# Substitutions in a minibinder against a Vibrionaceae minor tail protein

An arginine on a surface loop was the landmark of this site on the target, a minor tail protein from Vibrionaceae. Beside it ran strands carrying a mixture of hydrophobic and charged side chains. All structures and effects on binding described here were computed, not measured in a laboratory.

Target sequence: MKKTLYKGFFIENKTGIPDDWKVLIRTHVLHGHLSAVKKSIDWWNETGTIIDPKEFGDMGESALNEKRSQFKSEEYKGFTIKNDTGEPKTWYCLYQGKLAKGSLSAIKSFLDKHEK

Starting binder, 79 residues: SEELREAERAVSAFVRDARRRLREIRRRGDFKAAARLIERAADVRERYKDYESEAFLEVLEEIADLYLDLEDRERAANQ

A model of the two together, with the target as the first chain:
């Protein structure tokens, strides 16, 4: 029975299971790790797009407390490319409703091939 | 300032209306009315995002809790 407030959204966990945090964005109910749910809120605020927290894939409890010092972001061809861990292959970008993942150069190459 | 007074009036009016509607929604279990109320609450939050109100946050929490409870009941009823 835990609740937290994040940027005007109430995130709750009734079970105590680490990946069972729940938030309501409009009428969409999203579930996942707390850090992943917070990312879905951020993407909604920034883009108006609802991303399933499970798409963020590599969130653990320790990442929740430490990731801010490793966070990187870059703009490329109008897309926002982010990295939450600082590792070279954990970059991600929203493209046509799907989450592209990989190295920064791999994502840029992907965008180059699909955007003229 | 005029902007602050307008936000206070608009948010306060929403809070009063939402509390009344919450009582009705709880009594009837009206999931569609809860969905409409959460959409209105989201619109108010986005329009007045710079205005801080504890009453509004309290109402947001109540609306969200009720919506989630009613959604769970709808899923159970469809089993």
């Amino acid at each position: 029975m835990k609740k937290t407030l994040y940027k005007g959204f109430f995130i709750e966990n009734k079970t105590g299971i680490p990946d069972d945090w729940k938030v309501l964005i409009r009428t969409h109910v999203l579930h996942g790790h707390l850090s992943a749910v917070k990312k879905s809120i951020d993407w909604w605020n920034e883009t108006g797009t609802i991303i399933d927290p499970k798409e963020f894939g590599d969130m653990g409890e320790s990442a929740l407390n430490e990731k801010r010092s490793q966070f990187k972001s870059e703009e490329y061809k109008g897309f926002t490319i982010k990295n939450d861990t600082g590792e070279p292959k954990t970059w991600y970008c929203l493209y046509q409703g799907k989450l592209a993942k990989g190295s920064l150069s791999a994502i840029k190459s992907f965008l180059d091939k699909h955007e003229k | 300032s005029e902007e602050l007074r307008e936000a206070e009036r608009a948010v306060s009016a929403f809070v009063r209306d939402a509390r009344r509607r919450l009582r009705e929604i709880r009594r009837r279990g009206d999931f569609k009315a809860a969905a409409r109320l959460i959409e209105r609450a989201a619109d108010v939050r986005e329009r007045y995002k710079d205005y801080e109100s504890e009453a509004f946050l309290e109402v947001l929490e109540e609306i969200a809790d009720l919506y989630l409870d009613l959604e769970d009941r709808e899923r159970a009823a469809n089993q």

In the starting model, the binder's helix 2 gathered Glu39, Asp43 and Glu46 around that arginine, target Arg26. Helix 3 laid Tyr67 against target Leu24, Thr27 and Val29, and paired Glu61 and Asp65 with target Lys3. Each candidate was made from, and compared with, the best design so far, called the parent.

## 1. E39D

The predicted outcome for E39D, set against the parent, was a wash. Glu39 on helix 2 had leaned on target Arg26 and Thr27. The shorter aspartate gave up that packing but kept the salt bridge to Arg26 and added a backbone hydrogen bond to it, while binder Glu46 lost its own bridge. These changes may have cancelled out, and the parent stayed.

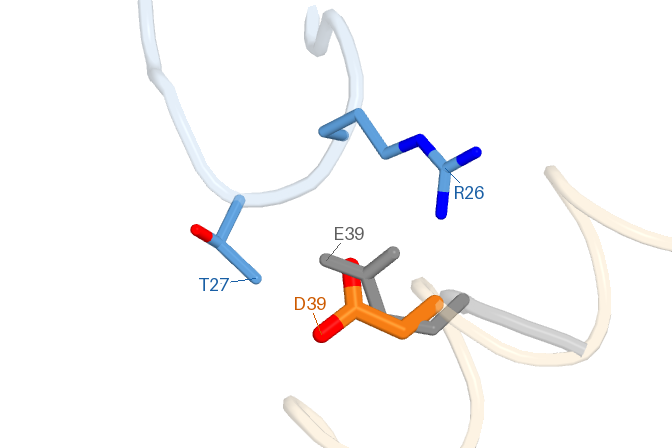
E39D beside target Arg26 and Thr27, with the old side chain gray, the new one orange and target residues blue. Only one of the repeated predictions is pictured each time, with dashes for its possible hydrogen bonds; the discussion ignores those that don't recur across predictions.

## 2. I38A

Frankly, I38A looked like a large improvement in predicted binding. Ile38 on helix 2 had rested against target Leu24, Arg26 and Thr27, which alanine only grazed. Binder Glu39 slipped off Thr27, but Arg45 now packed against target Gly8, Ala64 met target Leu24, and Asp72 bridged to target Lys14. Removing the branched side chain probably let both helices settle better. This candidate became the parent.

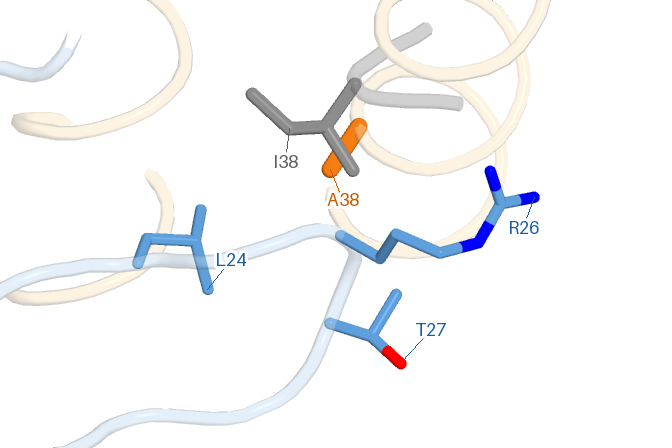
I38A with target Leu24, Arg26 and Thr27.

## 3. A35L

With A35L built in, the binder was predicted to be an essentially unchanged partner. Leucine turned a glancing contact between helix 2 and target Thr27 into proper packing, and binder Glu46 reached target Trp44. The added contact apparently bought little, and the substitution was not kept.

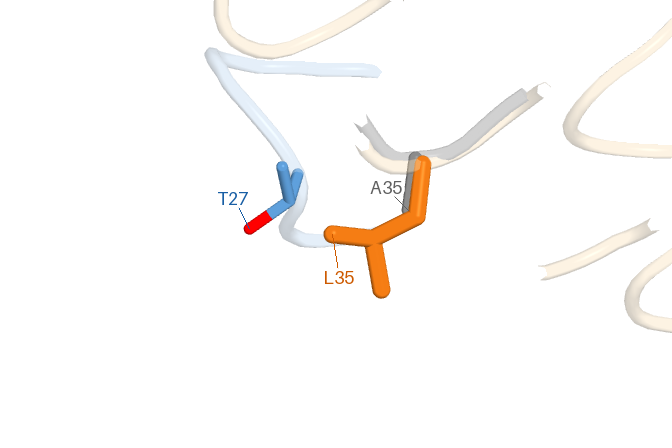
A35L next to target Thr27.

## 4. Y67H

With Y67H in place, the binder was expected to bind far worse than the parent. Tyr67 on helix 3 had covered target Leu24, Thr27 and Val29 and hydrogen-bonded to the Thr27 backbone. The histidine candidate could not be placed reliably on the target. A smaller, more polar ring presumably suited this largely hydrophobic patch poorly.

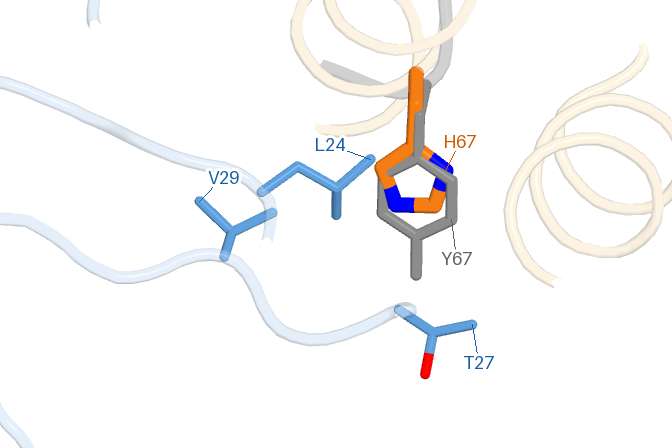
Y67H with target Leu24, Thr27 and Val29.

## 5. D65L

Relative to the parent, the computed result for D65L was a large loss. Asp65 on helix 3 had formed a salt bridge with target Lys3, though it sat near the like charge of target Glu12. Leucine merely packed against the lysine, while binder Arg45 came off target Phe9 and Ala64 off target Leu24. The bridge seemed worth more than any relief from repulsion.

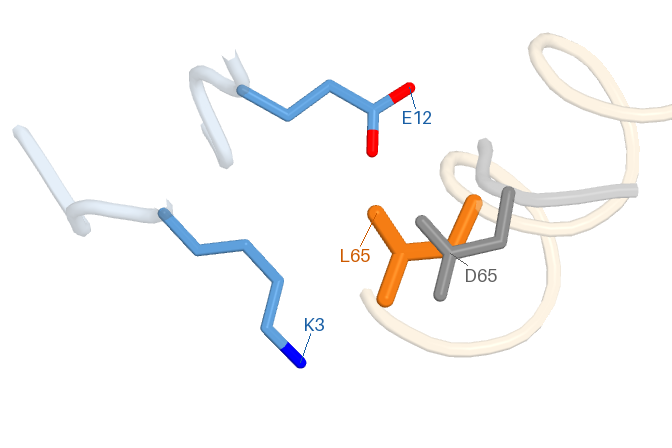
D65L near target Lys3 and Glu12.

## 6. E39A, E61K and D69L

The candidate combining E39A, E61K and D69L looked like a long step backward in the prediction. Glu39 on helix 2 had hardly touched the target in this parent, but on helix 3 Glu61 had bridged to target Lys3 and Asp69 to target Lys14. No trustworthy complex emerged. Removing both bridges and facing Lys3 with another lysine was a likely cause, though no single substitution could be blamed.

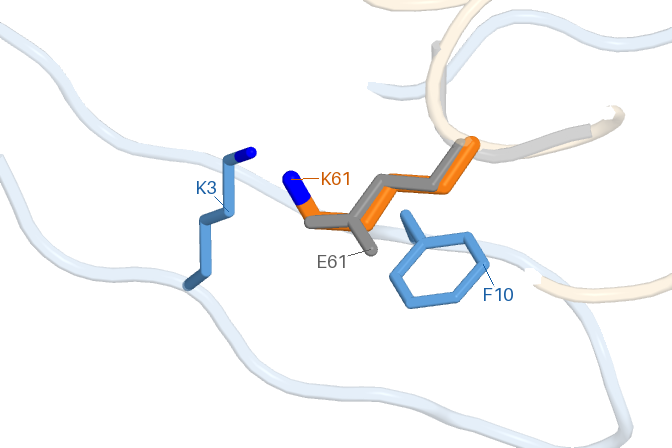
E61K, laid onto the parent's pose, with target Lys3 and Phe10.

## 7. A35N, D43W and L57Y

Given A35N, D43W and L57Y together, the binder became a far looser predicted partner. Asp43 on helix 2 had bridged to target Arg26, whereas Ala35 only brushed target Thr27, and Leu57 on helix 3 brushed target Gly8 and Phe10. The candidate found no convincing binding mode. The lost charge pair or the added bulk could have been responsible, but the effects were inseparable.

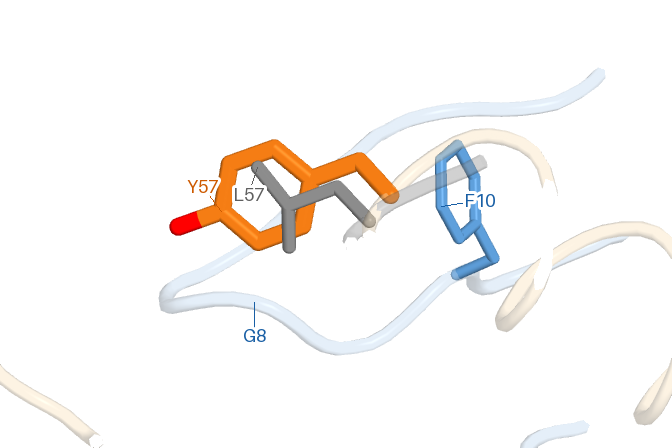
L57Y with target Gly8 and Phe10.

## 8. A42L

Carrying A42L, the binder was predicted to hold the target much less well. Ala42 on helix 2 had sat directly against target Arg26, and with leucine there the docking became uncertain. The space beside the arginine probably accommodated a methyl group and little more.

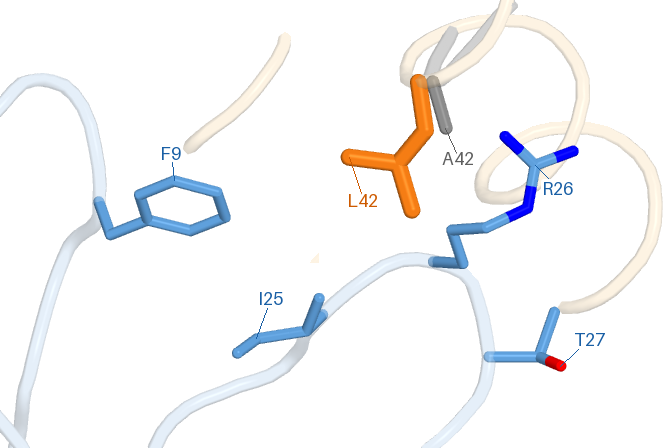
A42L, laid onto the parent's pose, with target Phe9, Ile25, Arg26 and Thr27.

## 9. E71Q

For E71Q, the modelled outcome against the parent was a heavy loss. Glu71 on helix 3 had packed against target Val29, which glutamine scarcely reached. The substitution removed a charge at nearly constant size, but no salt bridge had been seen here, so the contacts did not explain so large a drop.

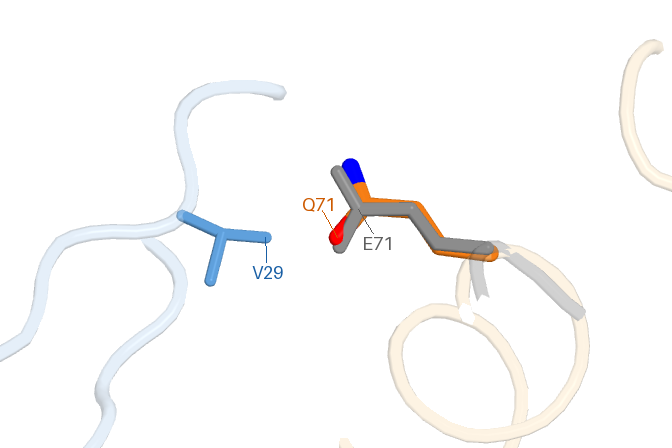
E71Q beside target Val29.

## 10. Y67L

Y67L looked like a major setback for predicted binding. Without the tyrosine spanning target Leu24, Thr27 and Val29, the binder again had no dependable placement. Leucine offered hydrophobicity but lacked the reach, flat ring and hydroxyl, suggesting that a greasy side chain alone was insufficient.

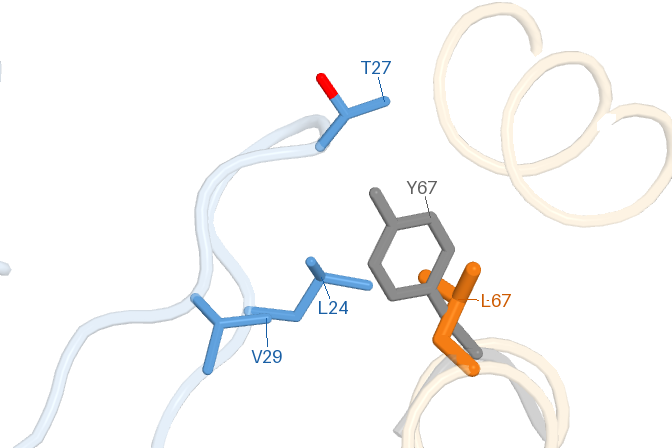
Y67L, laid onto the parent's pose, with target Leu24, Thr27 and Val29.

## 11. R45T

Once R45T was introduced, the target faced a much weaker predicted partner. Arg45 on helix 2 had lain along target Gly8 and Phe9 and hydrogen-bonded to the backbone of Lys7 and Gly8. The threonine candidate gave no well-defined complex. Its short, beta-branched side chain probably could not span the gap, and may also have suited the helix less well.

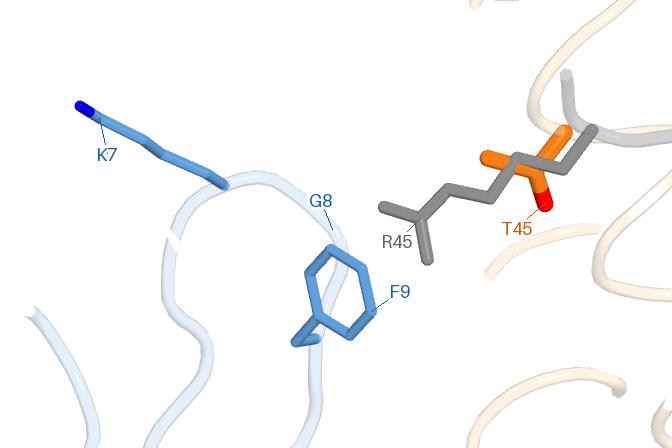
R45T with target Lys7, Gly8 and Phe9.

## 12. Y67F

With Y67F in place, predicted binding stayed about the same. Phenylalanine kept the packing against target Leu24, Thr27 and Val29 but lost the hydrogen bond to the Thr27 backbone, and binder Arg45 no longer packed against target Gly8. Taken with the histidine and leucine results, this suggested that the hydrophobic aromatic ring mattered and the hydroxyl was dispensable. The parent kept its tyrosine.

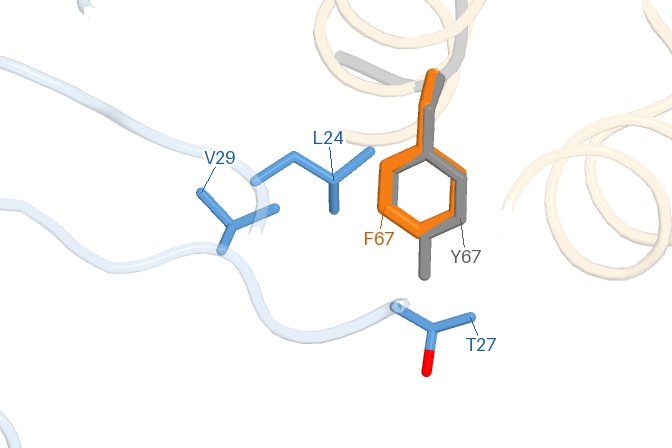
Y67F against target Leu24, Thr27 and Val29.

## 13. E46W

The computed outcome for E46W was a gain over the parent. Position 46 on helix 2 exchanged its salt bridge to target Arg26 for packing against target Asn45 and Gly48. Binder Glu39 now bridged to Arg26 and packed against it and Thr27, although Asp69 lost its bridge to target Lys14. The broad indole seemed to extend the interface while other acids looked after the arginine. E46W joined I38A in the parent.

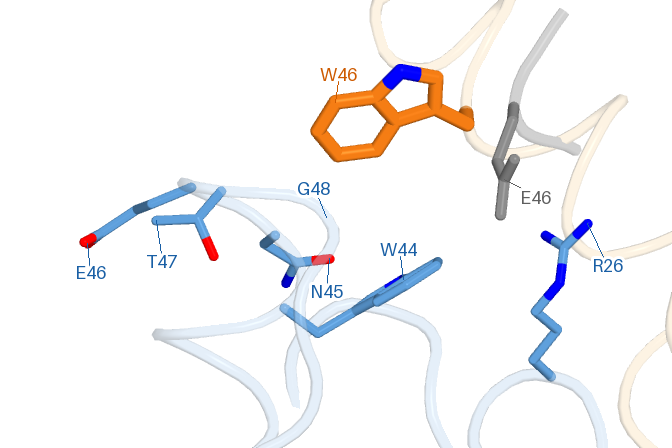
Binder E46W with target Arg26 and the target stretch from Trp44 to Gly48.

## 14. R45Y

Frankly, R45Y looked like a big step backward in predicted binding. Tyrosine kept the packing against target Gly8 and Phe9 and hydrogen-bonded to the backbone of Lys7 instead of Gly8, while binder Leu57 came off Gly8. The rigid ring may have fitted this loop less comfortably than a flexible chain, but such modest contact changes did not account for the size of the loss.

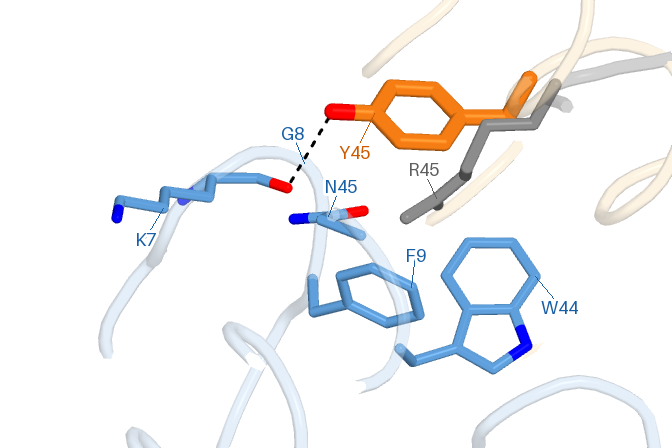
Binder R45Y with target Lys7, Gly8, Phe9, Trp44 and Asn45.

## 15. E61S

With E61S built in, the binder was modelled as a far looser partner. Serine still touched target Phe10 from helix 3, but the glutamate's salt bridge to target Lys3 was gone. As with D65L, the result pointed to Lys3 needing its acidic partners, with neither able to cover for the other.

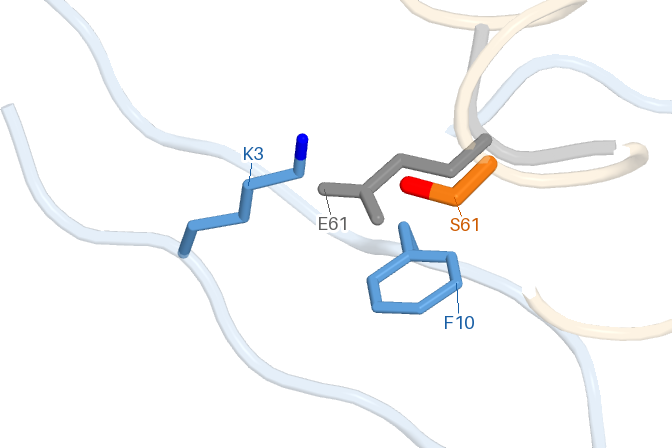
E61S near target Lys3 and Phe10.

## 16. L57E

Bearing L57E, the binder was expected to bind much more weakly. In this parent, Leu57 on helix 3 had nestled against target Leu5, Gly8 and Phe10. With glutamate, no reliable arrangement was found, probably because burying a carboxylate against that nonpolar surface would strip its water without compensation.

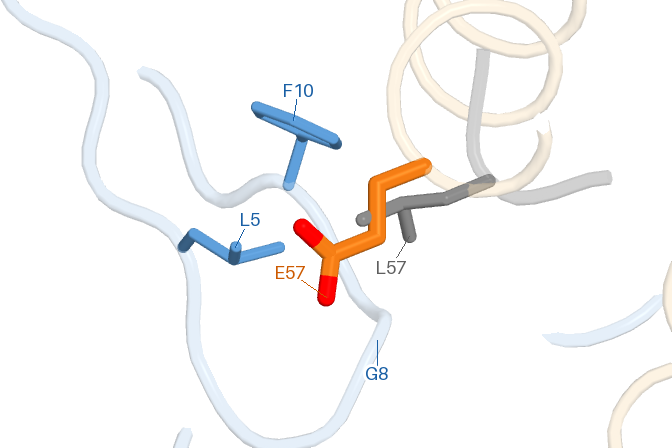
L57E with target Leu5, Gly8 and Phe10.

## 17. R45L, K49R and E71Y

For R45L, K49R and E71Y together, the predicted result against the parent was a gain. Leu45 kept the packing against target Gly8 and Phe9 without arginine's hydrogen bond. Arg49, in a binder loop, grazed target Asn45, where lysine had made no lasting contact, and Tyr71 took over the packing against target Val29. Binder Trp46 gained a hydrogen bond to the Asn45 backbone but left target Gly48, while Leu57 came off target Gly8 and Ala64 off target Leu24.

More hydrophobic side chains at 45 and 71 plausibly suited their nonpolar neighbours, but none of the three substitutions was tested alone. All were carried into the new parent.

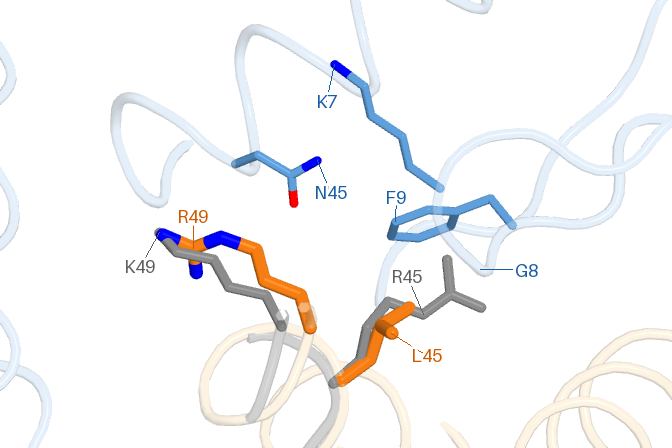
R45L and K49R, with the old binder laid onto the new pose, near target Lys7, Gly8, Phe9 and Asn45.

## 18. L60Y

L60Y looked like a severe setback in the prediction. Leu60 on helix 3 had only skimmed target Gly8 and Phe10. Tyrosine packed against Phe10, but binder Leu57 lost its hold on target Leu5. The larger ring may have propped this end of the helix away from the target, and the parent was retained.

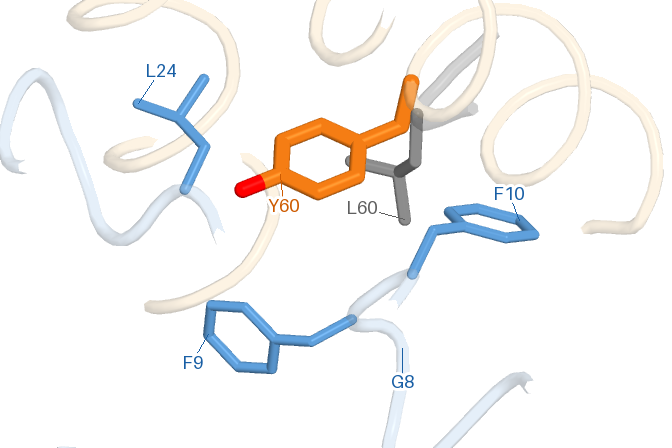
L60Y with target Gly8, Phe9, Phe10 and Leu24.

## 19. A42M

With A42M introduced, the binder made a much weaker predicted partner. Methionine kept alanine's contact with target Arg26 and reached target Phe9, while binder Leu60 met target Gly8. Those added contacts did not explain the loss, but together with A42L the result suggested crowding beside the arginine. Alanine stayed.

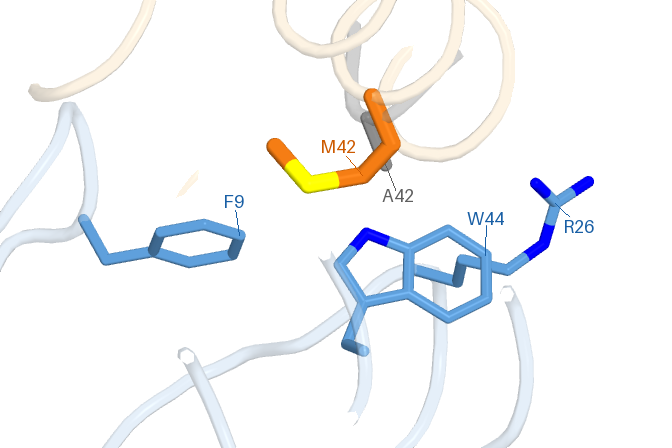
A42M among target Phe9, Arg26 and Trp44.

## The final design and what the predictions favored

The best design was candidate 17, which carried I38A, R45L, E46W, K49R and E71Y. It ranked far above the start in predicted binding, and its interface was modelled with confidence.

Final sequence: SEELREAERAVSAFVRDARRRLREIRRRGDFKAAARLAERAADVLWRYRDYESEAFLEVLEEIADLYLDLYDRERAANQ

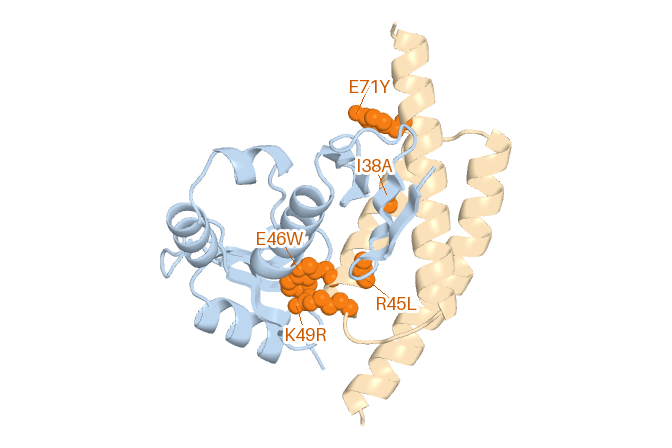
The final complex, with the target pale blue, the binder pale orange and side chains that differ from the start as orange spheres.

On helix 2, the predictions favored small residues at 38 and 42, close to target Arg26, with acids at 39 and 43 pairing with its charge. Tryptophan at 46 extended the interface to target Trp44 and Asn45. Position 45 covered target Gly8 and Phe9 with arginine or, alongside two other substitutions, leucine, whereas threonine and tyrosine fared badly.

On helix 3, they favored acids at both 61 and 65 for target Lys3, leucine at 57 near target Leu5, and tyrosine or phenylalanine at 67 over target Leu24, Thr27 and Val29. Binder Leu68 and Tyr71 completed the cover of Val29, and Asp72 paired with target Lys14. The predictions argued against added bulk at 42 or 60, glutamate at 57, glutamine at 71, histidine or leucine at 67, and the removal of either acid facing Lys3.